An arginine on the β-sheet of the target, the Brix domain of bovine U3 small nucleolar ribonucleoprotein protein IMP4, meets the starting binder in two ways, with a hydrogen bond to a glutamine and packing against an isoleucine. The binder is a 73-residue minibinder that lays its second helix across this sheet and pairs a short N-terminal strand with the sheet's edge.

Target sequence: PKVMITTSRDPSSRLKMFAKELKLVFPGAQRMNRGRHEVGALVRACKANGVTDLLVVHEHRGTPVGLIVSHLPFGPTAYFTLCNVVMRHDIPDLGTASEAKPHLIMHGFSSRLGKRVSDILRYLFPVPKDDSRRVITFANQDDYISFRHHVYKKTNHRNVELTEVGPRFELKLYMIRLGTLE

Starting binder sequence: GKLTFSIEDAKEMHKIARRLRKDFKRAKAAGSDDSLVSAKDFGLTDEEMDKLLSYISTQFLIYAKIIEYLLNQ

All structures and binding outcomes here are computed, and none comes from an assay. Each design adds one or more mutations to the template, meaning the best binder so far, and is ranked against it.

## Design 1: I66S

The binder's Ile66, on the second helix, sits among the target's Ile105, Val135, His150 and Leu162. By the model's reckoning, the I66S variant is a weaker binder than the template, which stays unchanged. Serine forms a hydrogen bond to target Thr137, but this probably cannot repay the loss of a bulky nonpolar side chain from a largely hydrophobic patch.

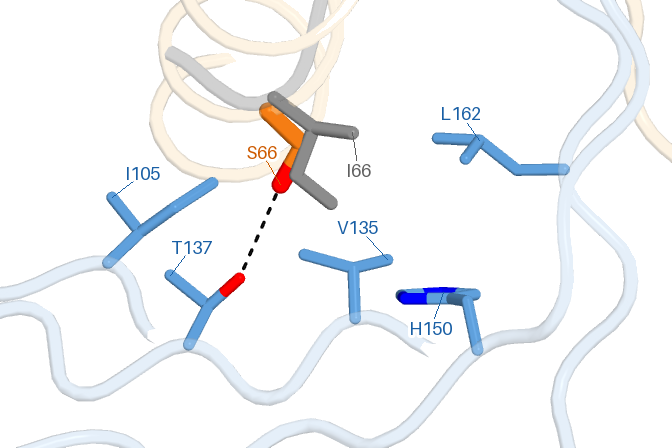
I66S, with the old side chain in gray, the new one in orange, and target Ile105, Val135, Thr137, His150 and Leu162 in blue. Only one of the repeated predictions is pictured each time, with dashes for its possible hydrogen bonds; only those that persist from model to model count as bonds in the text.

## Design 2: Y55D

Earlier on the same helix, binder Tyr55 hydrogen-bonds to target Arg168. Y55D seems to leave predicted affinity intact and is not carried forward. Despite its complementary charge, the aspartate finds no lasting partner, and binder Gln59 loses its bond to target Arg148. A new hydrogen bond from binder Lys51 to target Asn84 may compensate.

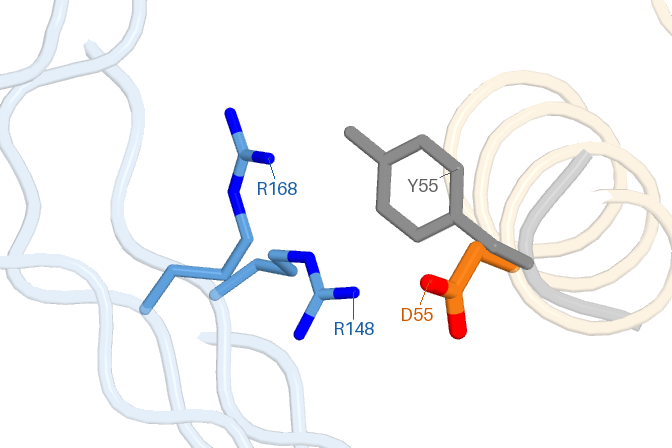
Y55D, with target Arg148 and Arg168.

## Design 3: E8W/I62N

Glu8, on the binder's first helix, forms a salt bridge with target Arg158, while Ile62, on its second, rests against target Thr137, Ala139 and Arg148. With E8W/I62N, the modelled binder holds the target about as firmly, so the template stands. Tryptophan makes no stable contact, whereas asparagine stays against Arg148 and hydrogen-bonds to target Ser146. New polar contacts, including a salt bridge from binder Lys2 to target Glu161, may balance the losses.

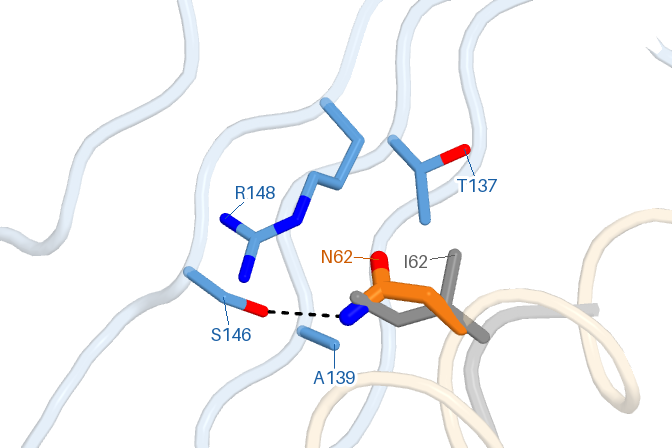
I62N, with target Thr137, Ala139, Ser146 and Arg148.

## Design 4: E8V

Here binder Glu8, the salt-bridge partner of target Arg158, changes alone. The model rates the E8V variant about as good a binder as the template, and it is set aside. Valine has no persistent contact with the target, which suggests that the salt bridge is dispensable, as ion pairs exposed to water often are.

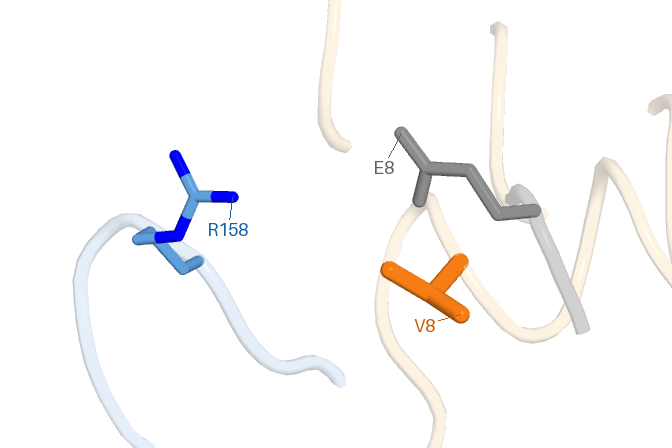
E8V, with target Arg158.

## Design 5: F5M

Phe5 lies in the binder's strand and pairs, backbone to backbone, with target Val160. F5M seems to enhance predicted affinity, and this design becomes the template. Methionine keeps the same backbone hydrogen bond, so the contacts do not explain the gain. Its flexible side chain might simply fit beside the paired strands more easily than a rigid ring.

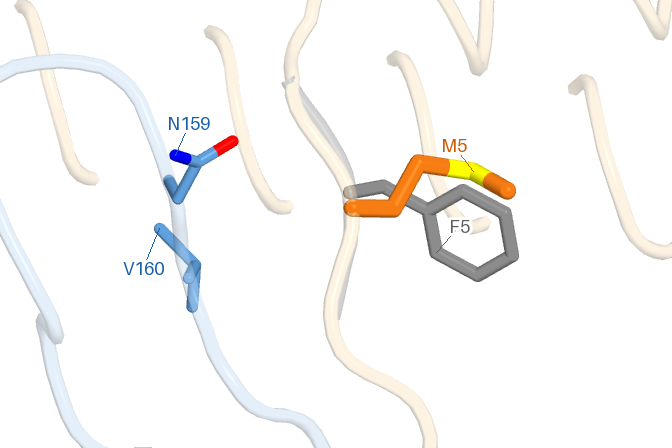
F5M, with target Asn159 and Val160.

## Design 6: K65Q/Y69T

On the second helix, binder Lys65 leans on target His107, and binder Tyr69 lies against target His103 and Ile105, hydrogen-bonding to the former. With K65Q/Y69T, the binder is predicted to hold the target less firmly, and both mutations are dropped. Glutamine keeps the His107 contact and adds a hydrogen bond, but threonine reaches only Ile105. Losing the aromatic ring is a plausible cause, though this pair does not separate the two effects.

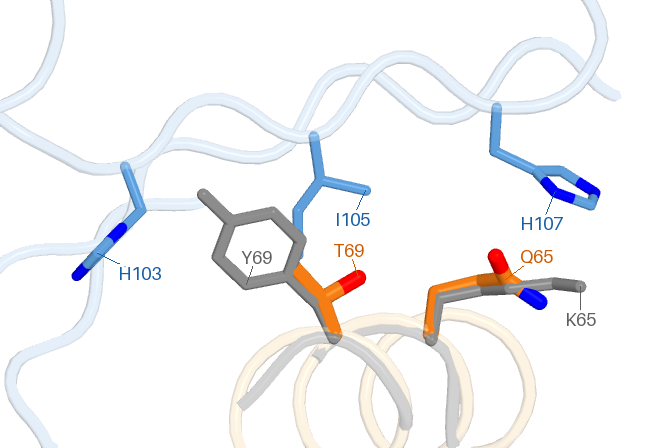
K65Q/Y69T, with target His103, Ile105 and His107.

## Design 7: Q59T

Binder Gln59, on the second helix, hydrogen-bonds to target Arg148. By the model's reckoning, the Q59T variant is a slightly stronger binder, so the mutation joins F5M in the template. Threonine only grazes Arg148, while farther along the helix binder Leu70 gains contact with target Val160 and binder Leu71 leaves target Arg158. A small change in how the helix sits may account for the benefit.

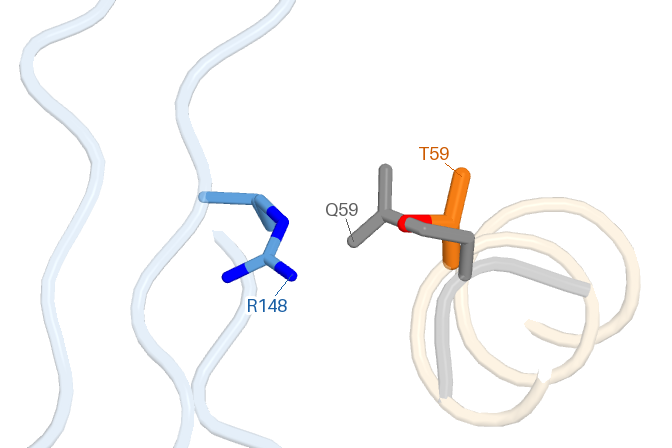
Q59T, with target Arg148.

## Design 8: K2Q

In the binder's strand, Lys2 lies alongside target Glu161. K2Q appears to leave computed affinity intact and is not adopted. Glutamine preserves the packing and hydrogen-bonds to target Glu161 and Thr163, but binder Thr58 and Leu61 lose touch with target Gln141. These changes may cancel, or the new bonds may be worth little more than those the same groups make with water.

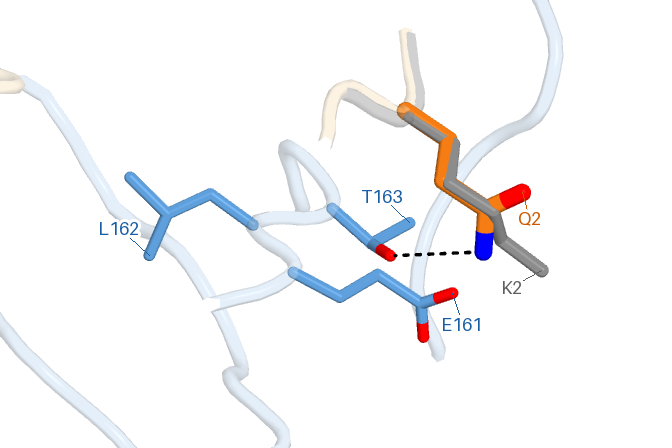
K2Q, with target Glu161, Leu162 and Thr163.

## Design 9: S6T/Y69W

Binder Ser6, in the loop after the strand, has a backbone hydrogen bond with target Asn159, and binder Tyr69 engages target His103 and Ile105. With S6T/Y69W, the binder is expected to hold the target about as firmly, leaving the template as it is. Threonine trades the Asn159 bond for packing against target Arg158. Tryptophan loses tyrosine's hydrogen bond but covers target His103, Ile105 and Tyr152, suggesting that a broad ring matters more here than a hydroxyl.

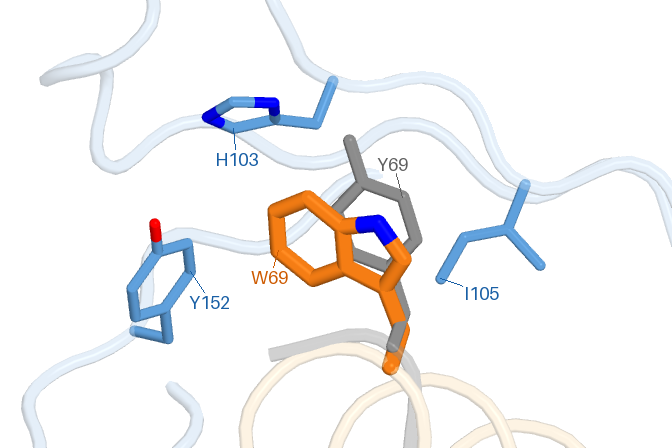
Y69W, with target His103, Ile105 and Tyr152.

## Design 10: K2R/L70V

Binder Lys2 touches target Glu161. Near the end of the second helix, binder Leu70 nestles against target Tyr152 and Val160 and has a backbone hydrogen bond to target Lys154. The K2R/L70V variant is computed to be about as good a binder as the template, and is not kept. Both new side chains retain the old packing partners. The Lys154 bond goes, but binder Leu71 now meets target Lys154, Arg158 and Val160, perhaps making up for the smaller valine.

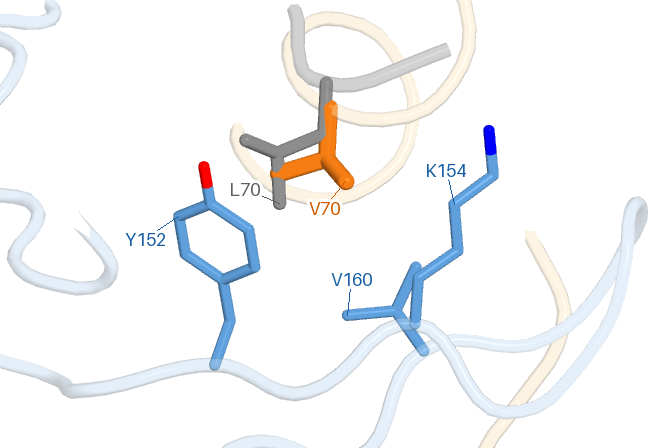
L70V, with target Tyr152, Lys154 and Val160.

## Design 11: I62T/K65L

Binder Ile62 contacts target Thr137, Ala139 and Arg148, and one helical turn later binder Lys65 contacts target His107. I62T/K65L seems to diminish predicted affinity, so the template is retained. Leucine still touches His107, but threonine no longer reaches Ala139. The strand pairing also frays, as binder Gly1 and Met5 lose their backbone bonds to target Glu164 and Val160, respectively. That loosening may explain the decline, which cannot be assigned to either mutation alone.

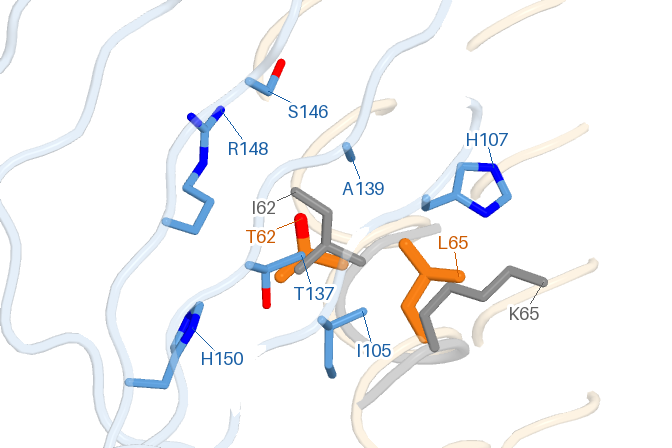
I62T/K65L, with target residues including His107, Thr137, Ala139 and Arg148.

## Design 12: K2R/L3V

These mutations are neighbours in the binder's strand, where Lys2 flanks target Glu161 and Leu3 pairs with the backbone of target Leu162. With K2R/L3V, the modelled binder holds the target slightly more firmly, and both enter the template. Arginine stays against Glu161 and adds a hydrogen bond to target Thr163, while valine preserves the backbone pairing. The added bond or valine's preference for β-strands could contribute, but neither is tested in isolation.

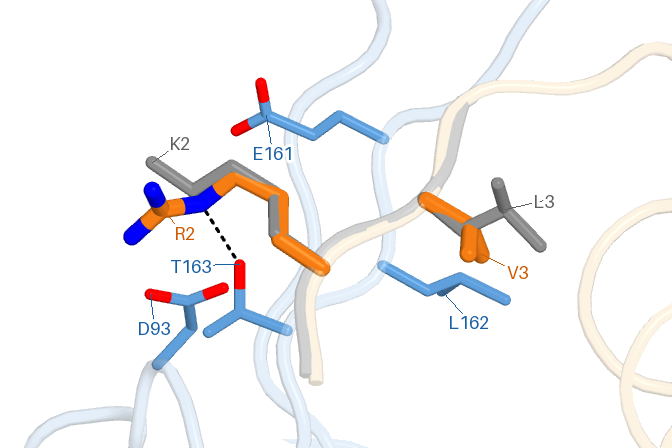
K2R/L3V, with target Asp93, Glu161, Leu162 and Thr163.

## Design 13: I62T/Y69W

Both positions face the sheet, binder Ile62 over target Thr137, Ala139 and Arg148, and binder Tyr69 over target His103 and Ile105. By the model's reckoning, the I62T/Y69W variant binds about as well as the template, which it does not replace. Threonine again gives up Ala139, and tryptophan again exchanges the His103 hydrogen bond for contact with target Tyr152. The larger ring may offset the smaller threonine, or each change may cost little.

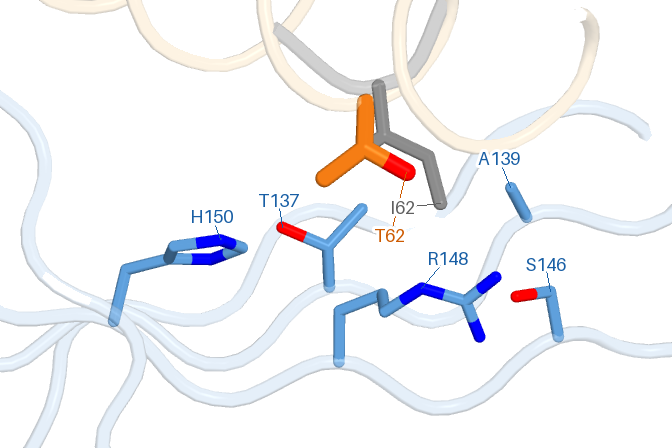
I62T, with target Thr137, Ala139, Ser146, Arg148 and His150.

## Design 14: K65T

Binder Lys65, which rests on target His107, now changes by itself. K65T seems to leave predicted affinity intact and is not taken forward. Threonine maintains the contact, and binder Leu61 also moves onto His107, while the salt bridge from binder Arg21 to target Asp142 disappears. The histidine apparently needs neither a long nor a charged neighbour.

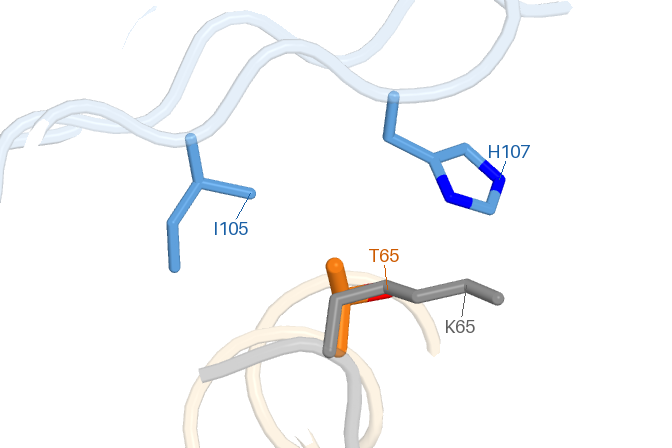
K65T, with target Ile105 and His107.

## Design 15: K65L

The same binder lysine beside target His107 is replaced by a nonpolar residue. With K65L, the binder is predicted to hold the target about as firmly, and the template stays. Leucine lies against His107, and binder Gln73 gains a hydrogen bond to target His103. Since leucine is tolerated here, the decline with I62T/K65L may reflect that combination or the earlier template.

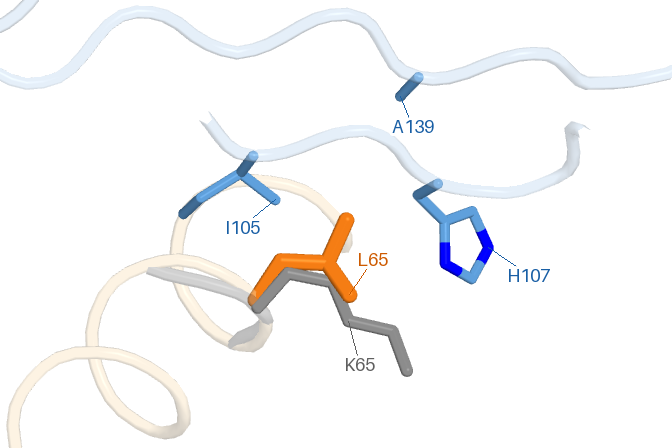
K65L, with target Ile105, His107 and Ala139.

## Design 16: Y55F/L70V

Binder Tyr55 both packs against and hydrogen-bonds to target Arg168, while binder Leu70 meets target Tyr152, Val160 and, through a backbone bond, Lys154. The model judges the Y55F/L70V variant about as good a binder as the template, and neither mutation is kept. Phenylalanine rests against target Arg148 and Arg168, and valine against all of leucine's former partners. Both positions lose their hydrogen bonds, for which packing can apparently substitute.

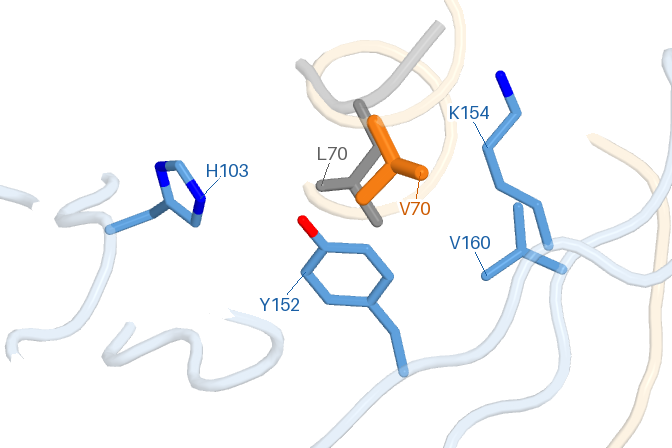
L70V, with target His103, Tyr152, Lys154 and Val160.

## The highest-ranked design

Design 12, which carries K2R/L3V/F5M/Q59T relative to the start, is the best of the series. Its predicted binding is far better than that of the starting design, and its interface is modelled with confidence.

Final binder sequence: GRVTMSIEDAKEMHKIARRLRKDFKRAKAAGSDDSLVSAKDFGLTDEEMDKLLSYISTTFLIYAKIIEYLLNQ

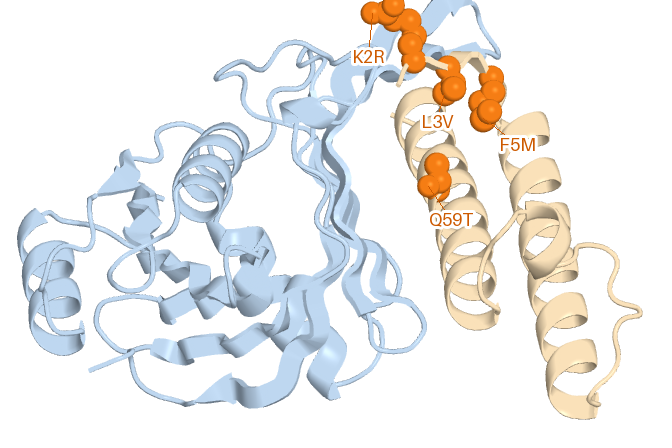
The final complex, with the target in pale blue, the binder in pale orange, and the side chains that differ from the start as orange spheres.

## What this target wants

The predictions favor a binder that extends the target's sheet and covers its face. Binder positions 3 and 5 pair with the backbones of target Leu162 and Val160. Methionine is preferred to phenylalanine at 5, and arginine at 2 together with valine at 3 gives a slight advantage.

On the binder's second helix, the predictions favor a bulky hydrophobic residue at 66, over target Ile105, Val135, His150 and Leu162. Binder position 69 appears best served by an aromatic ring against target His103 and Ile105, and position 70 takes leucine or valine against target Tyr152 and Val160. Threonine slightly outranks glutamine at 59. Binder positions 8, 55 and 65 tolerate quite different side chains, and an extra hydrogen bond does not reliably improve predicted binding.

The changes to avoid are serine at 66 and the pairs K65Q/Y69T and I62T/K65L, each of which thins the modelled packing of the mutated positions against the sheet.